Mutating a nanobody against a Sel1 repeat-containing protein

The target was a Sel1 repeat-containing protein from Pseudomonadota.

Target sequence: MLRRLSFCMLLLAGAVNAAPIDDALRQYDGGQYEVAAKQLAPLAEGGNAVAQERLAVMYFYGRGVPEDEDKALQWARRSADQGNLDAMYFIGNMYVFGDRLPKSVQDPDQEAARWYFEAARKGHADAEYGLGLLFLAGKGVVQDQEEAMRWIRSAADHGHAGARSFLGGPKGAGH

Starting nanobody, numbered sequentially along the chain: DVQLVESGGGLVQPGGSLRLSCAASESIARLAKLAWYRQGPGEQRELVAVIASEVFTDYADSVKGRFTISRDNAKNMVYLLMSNLRPEDTAVYYCNRFRREPWGQGTQVTVSS

Folding the sequences together gives this model.
Amino acid sequence: MLRRLSFCMLLLAGAVNAAPIDDALRQYDGGQYEVAAKQLAPLAEGGNAVAQERLAVMYFYGRGVPEDEDKALQWARRSADQGNLDAMYFIGNMYVFGDRLPKSVQDPDQEAARWYFEAARKGHADAEYGLGLLFLAGKGVVQDQEEAMRWIRSAADHGHAGARSFLGGPKGAGH
Amino acid sequence: DVQLVESGGGLVQPGGSLRLSCAASESIARLAKLAWYRQGPGEQRELVAVIASEVFTDYADSVKGRFTISRDNAKNMVYLLMSNLRPEDTAVYYCNRFRREPWGQGTQVTVSS
Repeated sequence: MLRRLSFCMLLLAGAVNAAPIDDALRQYDGGQYEVAAKQLAPLAEGGNAVAQERLAVMYFYGRGVPEDEDKALQWARRSADQGNLDAMYFIGNMYVFGDRLPKSVQDPDQEAARWYFEAARKGHADAEYGLGLLFLAGKGVVQDQEEAMRWIRSAADHGHAGARSFLGGPKGAGH
Repeated sequence: DVQLVESGGGLVQPGGSLRLSCAASESIARLAKLAWYRQGPGEQRELVAVIASEVFTDYADSVKGRFTISRDNAKNMVYLLMSNLRPEDTAVYYCNRFRREPWGQGTQVTVSS
């Protein structure tokens, strides 16, 4: 619509506050998945990276929409292209857990490590932990306990509960 | 094909805990992914938790921090430990090879409101 950006300075700064995105996420968190999907779809089409990521999660798990790994990957990639670290992490998860990976992918664990690294190098705690586990196991990367522990410790420093639990016992010393 | 049989459901109070079990008809050691799904009244079946190997797990956001999936390859069992249960967790719970036919009968979990 030609309604003006100029009218809005005051209101658009509010971005408008993300109020529509907040409503959609609230519906999602409350388990109202069909409502959330209907609210998220236009926001994702409009370029909202958070909406794109959440819609990707919904397609991957079949929440409020039928399961569709292709749509999940498409939405997650659009979100990640905008720098959304949660989307980068989620793409890594799709390579770890997904069933219908692109035919060009020879080593899904390697793709997972690559995507986790992109989020992890910017401090994304879940991705740091995931990457650390890949190094610990030698999946998608050459096994390296020192590298694994560096990432796991970083995840713990950034508040990752699983990483803190991992480090709380003597198991971090060995294999 | 492997058969997966769910058990351990029941009636529980809000805030309570419950452990679901899934017995496999043959060795699960070679199965890369195992999962729990649930279907609430009038809803579609949704993924709750997935485990790849014994270490990599992921969860629905609504259950993170409250549910734990695990597997015991020696006993051919998959488990879902559910804590701090809420009425919205009421559903039939299914164990599955992650998006694979056939589905079992599931086990009913009812959290009283």

All structures and changes in binding were computational predictions, and none was checked by experiment.

With D58→E/F98→Y/R99→F, the modelled interface deteriorated. In the starting nanobody, D58 in CDR2 hydrogen-bonded to target Y61, and F98 in CDR3 rested against target F60 and D99. Binder R99 formed salt bridges with target E67 and E69 and a hydrogen bond to the backbone of target F60. Phenylalanine can make neither kind of bond, a plausible cost, but the mutant could not be placed reliably.

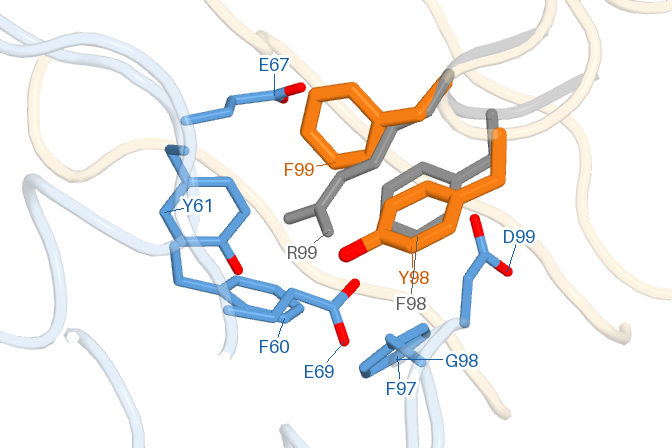
R99→F and F98→Y are overlaid on the parent's pose near target F60, E67, E69 and D99, with old side chains gray, new ones orange and target residues blue. Throughout, dashed lines are the polar contacts of just the one model drawn; the text goes by what most predictions agree on, which may be fewer bonds.

F98→P alone also made the modelled interface deteriorate, and no dependable binding arrangement emerged. Proline removed the aromatic ring that had met target F60 and D99 and restricted the backbone beside binder R99. Either might have mattered in this background.

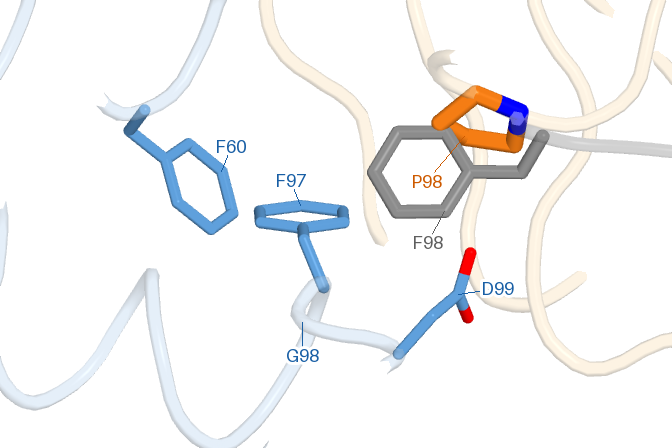
F98→P is shown with target F60, F97, G98 and D99.

The modelled interface improved with L34→M in CDR1, and this mutant became the parent. Neither side chain touched the target consistently, so the effect was presumably indirect. Binder E46 gained a hydrogen bond to target Y33, while binder F98 exchanged its contact with target D99 for one with Y61.

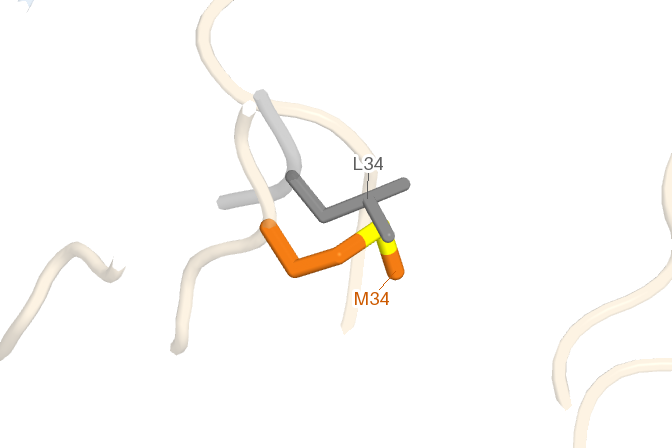
L34→M is shown with no target residue near enough to draw.

On that parent, K33→L/D58→P/R99→D caused a large deterioration of the modelled interface and left the binding mode uncertain. Binder K33 had paired with target D99 and hydrogen-bonded to the backbone of target F97 and G98, which a leucine side chain cannot do. Aspartate at binder position 99 would also have brought negative charge toward target E67 and E69.

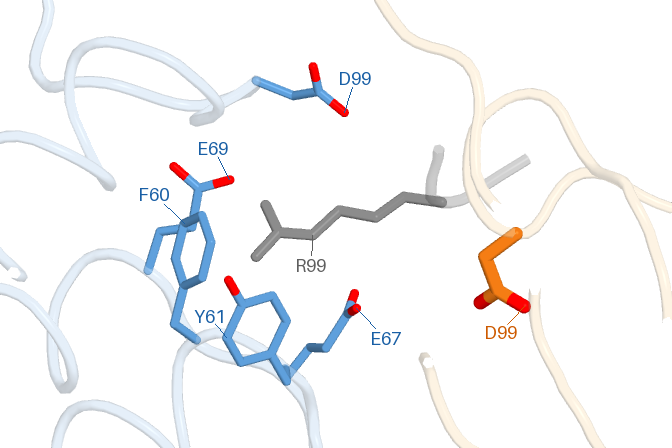
R99→D is overlaid on the parent's pose beside target F60, E67 and E69.

K33→L/D58→F/R99→L likewise made the modelled interface deteriorate sharply. No charge was reversed, but three hydrogen-bonding side chains became hydrophobic. Losing the positive partners for the target's acidic residues was a likely factor, although the new contacts could not be established.

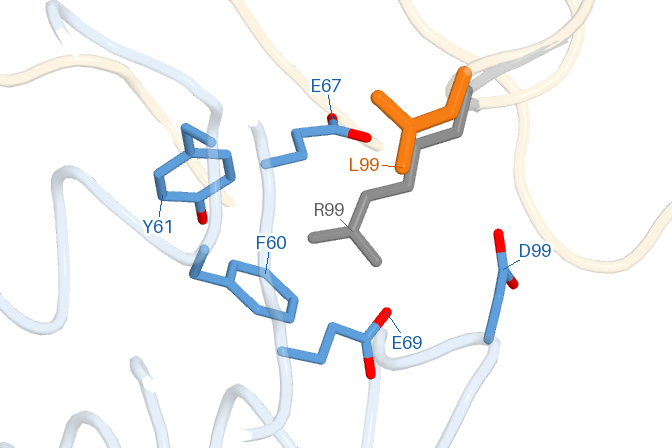
R99→L is superimposed on the parent's pose near target F60, E67 and E69.

K33→V/F56→M/D58→H left the modelled interface about level, and the parent was kept. Binder V33 lost lysine's polar bonds and only grazed target F97. Binder M56 preserved phenylalanine's packing against target V96, L133 and L134 and added K139, while binder H58 hydrogen-bonded to target Y89 instead of Y61. Elsewhere, binder E46 lost its bond to target Y33, and binder R100 approached the target's own R100, a like charge. Gains and losses may have cancelled.

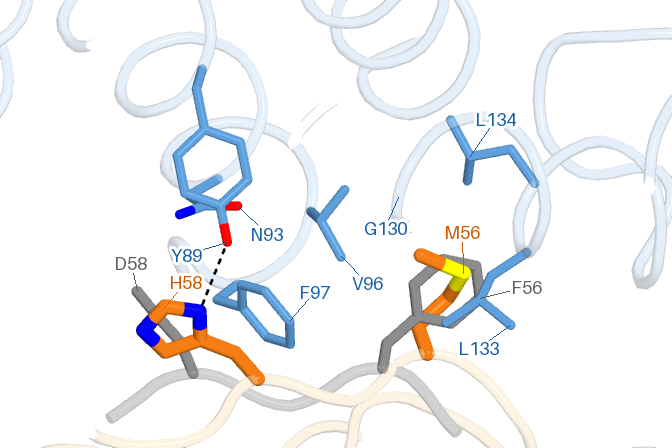
F56→M and D58→H appear among target Y89, V96, F97, L133 and L134.

The modelled interface deteriorated greatly with V50→L/T57→Q/R99→M, which had no trustworthy placement. Binder V50 had packed against target F97 and binder T57 had brushed it, so larger residues might have crowded that ring. Methionine offered much of arginine's length but no charge for target E67 and E69.

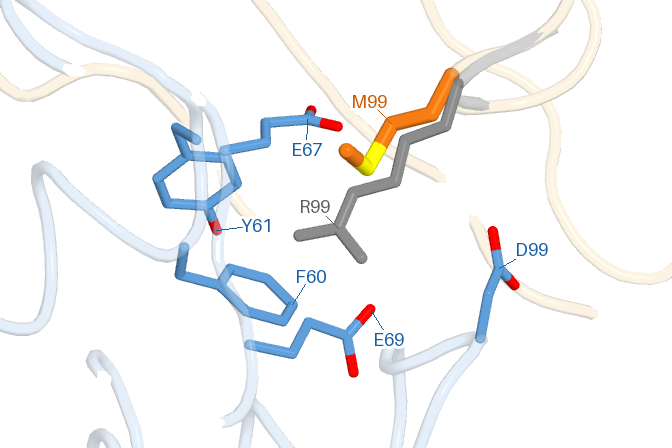
R99→M is laid onto the parent's pose next to target F60, E67 and E69.

V55→L in CDR2 made the modelled interface deteriorate. Valine had lightly touched target L133, and leucine reached both L133 and L136, just as lightly. These contacts did not explain the result.

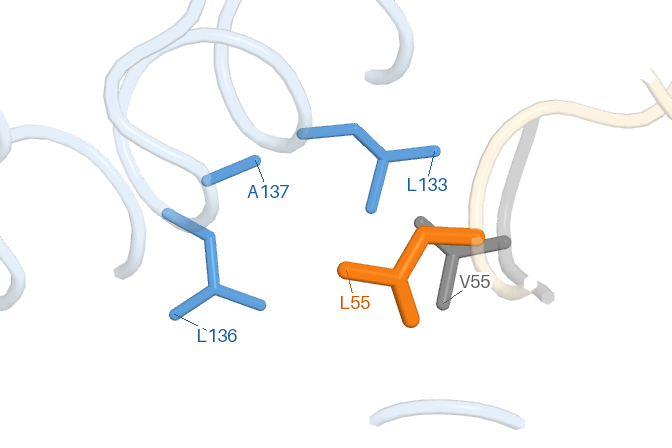
V55→L is shown beside target L133, L136 and A137.

After F56→T/D58→A/F98→Y, the modelled interface deteriorated markedly, and the geometry of the complex was doubtful. Threonine was probably too small and polar to cover target V96, L133 and L134 as phenylalanine had. However, alanine also removed the side chain that bonded to target Y61, and tyrosine added a hydroxyl to the ring that had met target F60 and Y61.

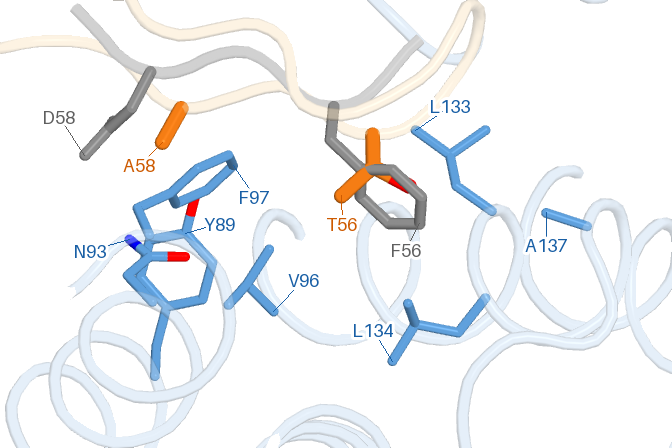
F56→T and D58→A appear with target Y89, V96, F97, L133 and L134.

D58→A by itself led the modelled interface to deteriorate. Alanine still lay against target F97 but lost aspartate's hydrogen bond to target Y61, and the bond from binder E46 to target Y33 disappeared too. In this pose, apparently, nothing compensated.

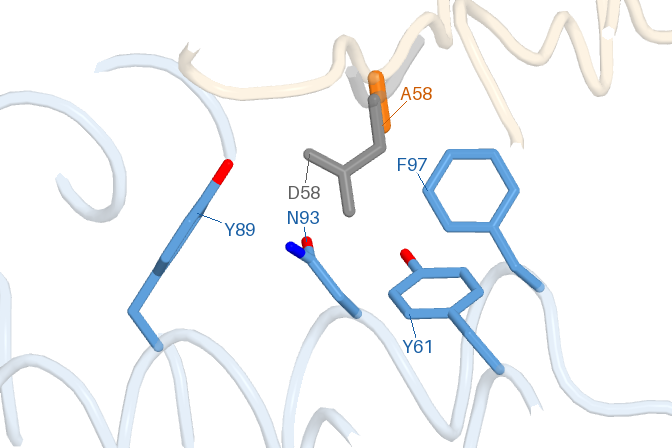
D58→A is shown with target Y61, Y89, N93 and F97.

T57→V/D58→Y/F98→L brought a severe deterioration of the modelled interface. A bulky ring replaced the aspartate next to target Y61 and F97, while leucine gave up an aromatic contact with target F60 and Y61. Without a reliable structure, neither could be singled out.

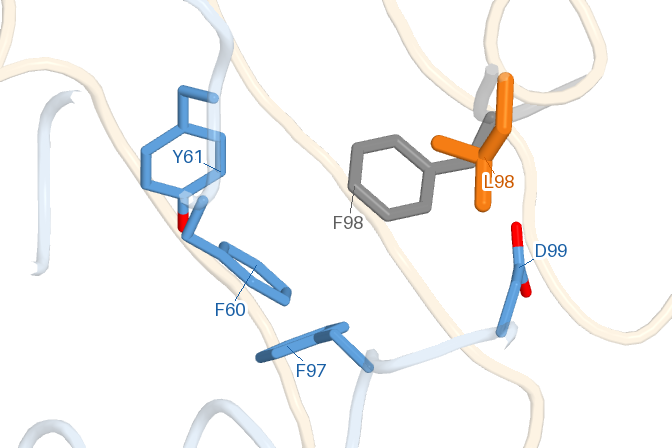
F98→L is overlaid on the parent's pose near target F60, Y61, F97 and D99.

With R99→Q alone, the modelled interface deteriorated steeply, and the nanobody found no convincing position. Glutamine can donate hydrogen bonds, but it is shorter than arginine and cannot form salt bridges with target E67 and E69. This suggested that arginine's charge and reach mattered, and that its loss could have contributed in each earlier mutant lacking it.

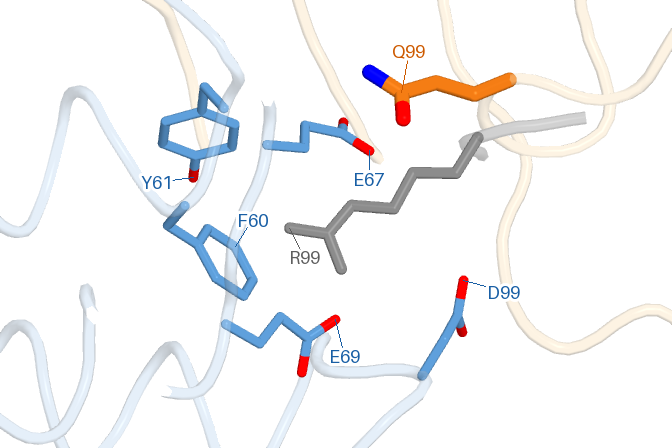
R99→Q is superimposed on the parent's pose beside target F60, E67 and E69.

For T57→Y/D58→Y/F98→K, the modelled interface deteriorated, with the new contacts unresolved. The tyrosines added bulk at positions bordering target F97, and lysine put a charge where phenylalanine had met target F60 and Y61. Either change might have suited that aromatic surface poorly.

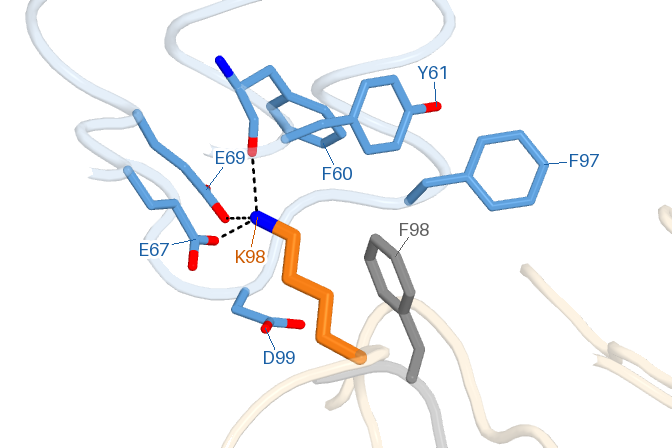
F98→K is shown with target F60, Y61, E67, E69 and D99.

V55→L/D58→A/F98→P improved the modelled interface greatly and became the parent. Each mutation had been unfavorable alone, F98→P in the starting design and the others after L34→M. Together they shifted the pose. Binder L55 skimmed target L133 and L136, binder A58 packed against target F97, and binder P98 left target F60 and Y61, only grazing D99.

The binder's framework gained contacts: Q44 met target P66, E46 formed a salt bridge with target R63 in place of its bond to Y33, and L47 reached target F60. Binder K33 lost its bonds to target D99 and the F97 backbone. Smaller residues at binder positions 58 and 98 may together have let the framework settle against the target, though no mutant isolated that pair.

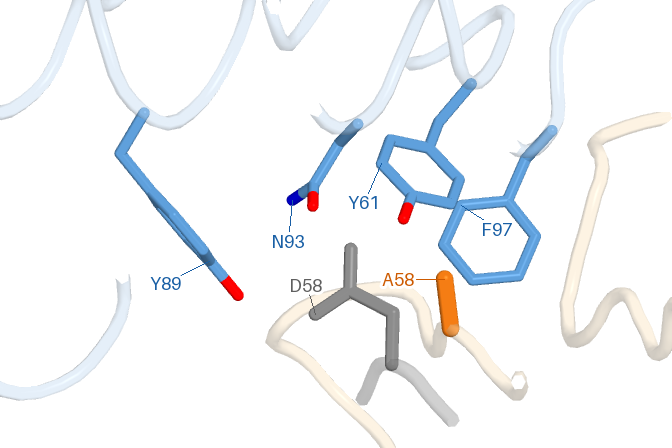
D58→A appears beside target Y61, Y89, N93 and F97.

L55→Y made the modelled interface of this new parent deteriorate substantially. Tyrosine packed against target L133, F166 and K171, a fuller contact than leucine's. Yet binder F56 lost target A137, and binder R99 lost its hydrogen bond to the target F60 backbone. Accommodating the ring may have disturbed more valuable interactions.

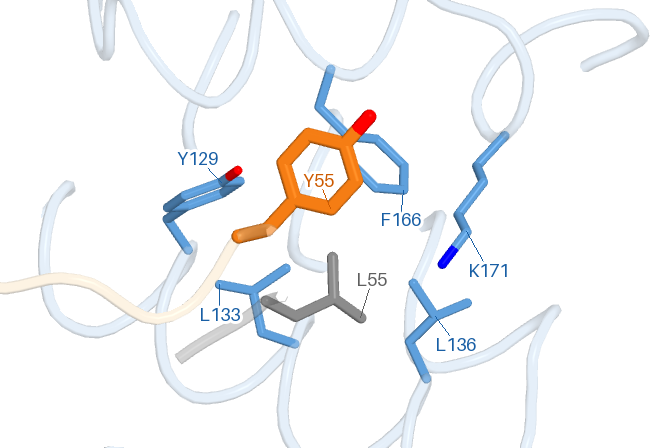
L55→Y is shown among target Y129, L133, L136, F166 and K171.

The modelled interface improved with A32→G/S53→T/F56→L, and all three were carried forward. Binder T53 packed against target K139, where serine had made no lasting contact. Binder L56 kept target F97, L133 and K139 but gave up V96, L134 and A137, while neighbouring L55 settled onto target L133. Binder position 32 had no persistent contact before or after. CDR2 may have fitted better overall, but no one mutation could be credited.

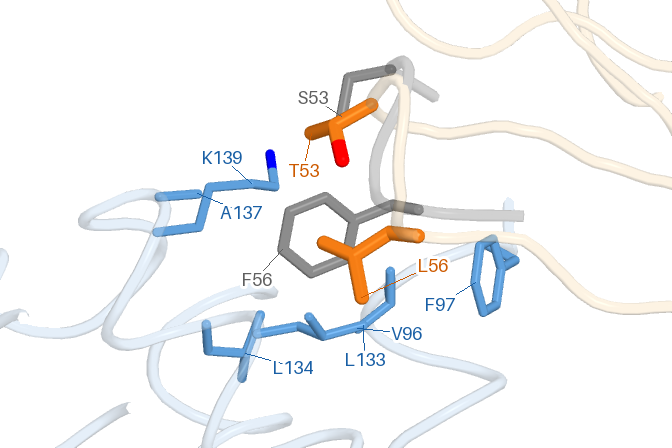
F56→L and S53→T appear with target V96, F97, L133, L134, A137 and K139.

T53→N/T57→V/R100→D produced a large deterioration of the modelled interface. Binder N53 only brushed target A137 and K139, and binder V57 touched target F97 as faintly as threonine had. Binder R100 had formed a salt bridge with target D99, whereas aspartate held no contact. That charge reversal seemed the likeliest cause, although it was not tested alone.

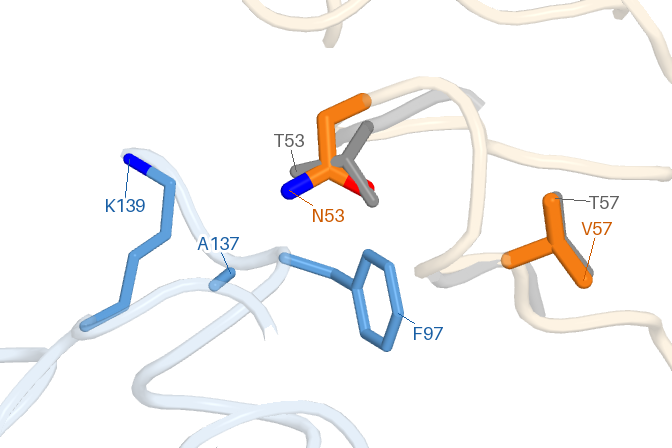
T53→N and T57→V are shown near target F97, A137 and K139.

With K33→R/L56→F/A58→I, the modelled interface was essentially unchanged, and the parent stayed. Binder R33 hydrogen-bonded to the target backbone at V96 instead of G98, binder F56 regained its broader packing, and binder I58 reached target F60 as well as F97. Binder L55 lost its close contact with target L133, perhaps offsetting those additions.

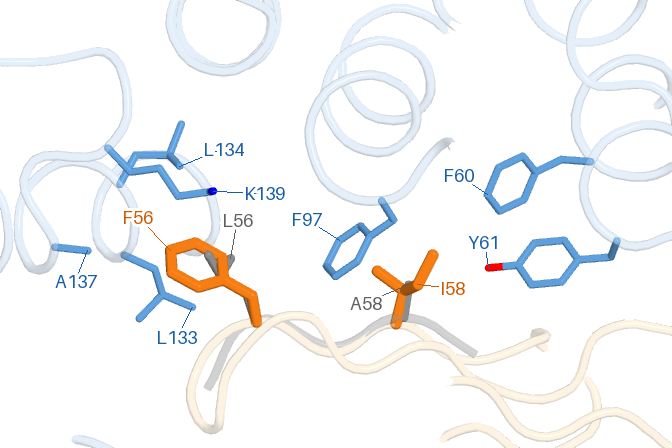
L56→F and A58→I appear among target F60, Y61, F97, L133, L134 and K139.

The best design carried A32→G/L34→M/S53→T/V55→L/F56→L/D58→A/F98→P. Its modelled interface was confidently predicted and greatly improved over the start.

Final sequence: DVQLVESGGGLVQPGGSLRLSCAASESIARLGKMAWYRQGPGEQRELVAVIATELLTAYADSVKGRFTISRDNAKNMVYLLMSNLRPEDTAVYYCNRPRREPWGQGTQVTVSS

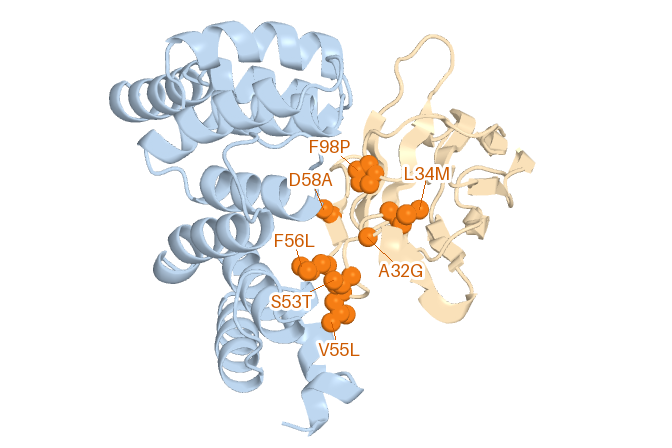
The whole final complex is shown with the target pale blue, the binder pale orange and side chains that differ from the start as orange spheres.

Against this target, the predictions favored positive charge in the binder's CDR3: R99 for target E67, E69 and the F60 backbone and, on less direct evidence, R100 for target D99. They also favored a largely hydrophobic CDR2, with binder V50, A52, L56 and A58 around target F97, binder L55 against target L133 and F166, and binder T53 against target K139. The framework shared the interface, with binder L47 on target F60 and Y61, and binder Q44, E46 and D61 meeting target P66, R63 and Y28, respectively.

Binder positions 33 and 56 tolerated some variety in combination, the latter accepting leucine, methionine or phenylalanine. The predictions disfavored replacing binder R99, placing tyrosine at 55 and probably placing an acid at 100. Binder L55, A58 and P98 were favored as a set, in the shifted pose, and disfavored when introduced one at a time.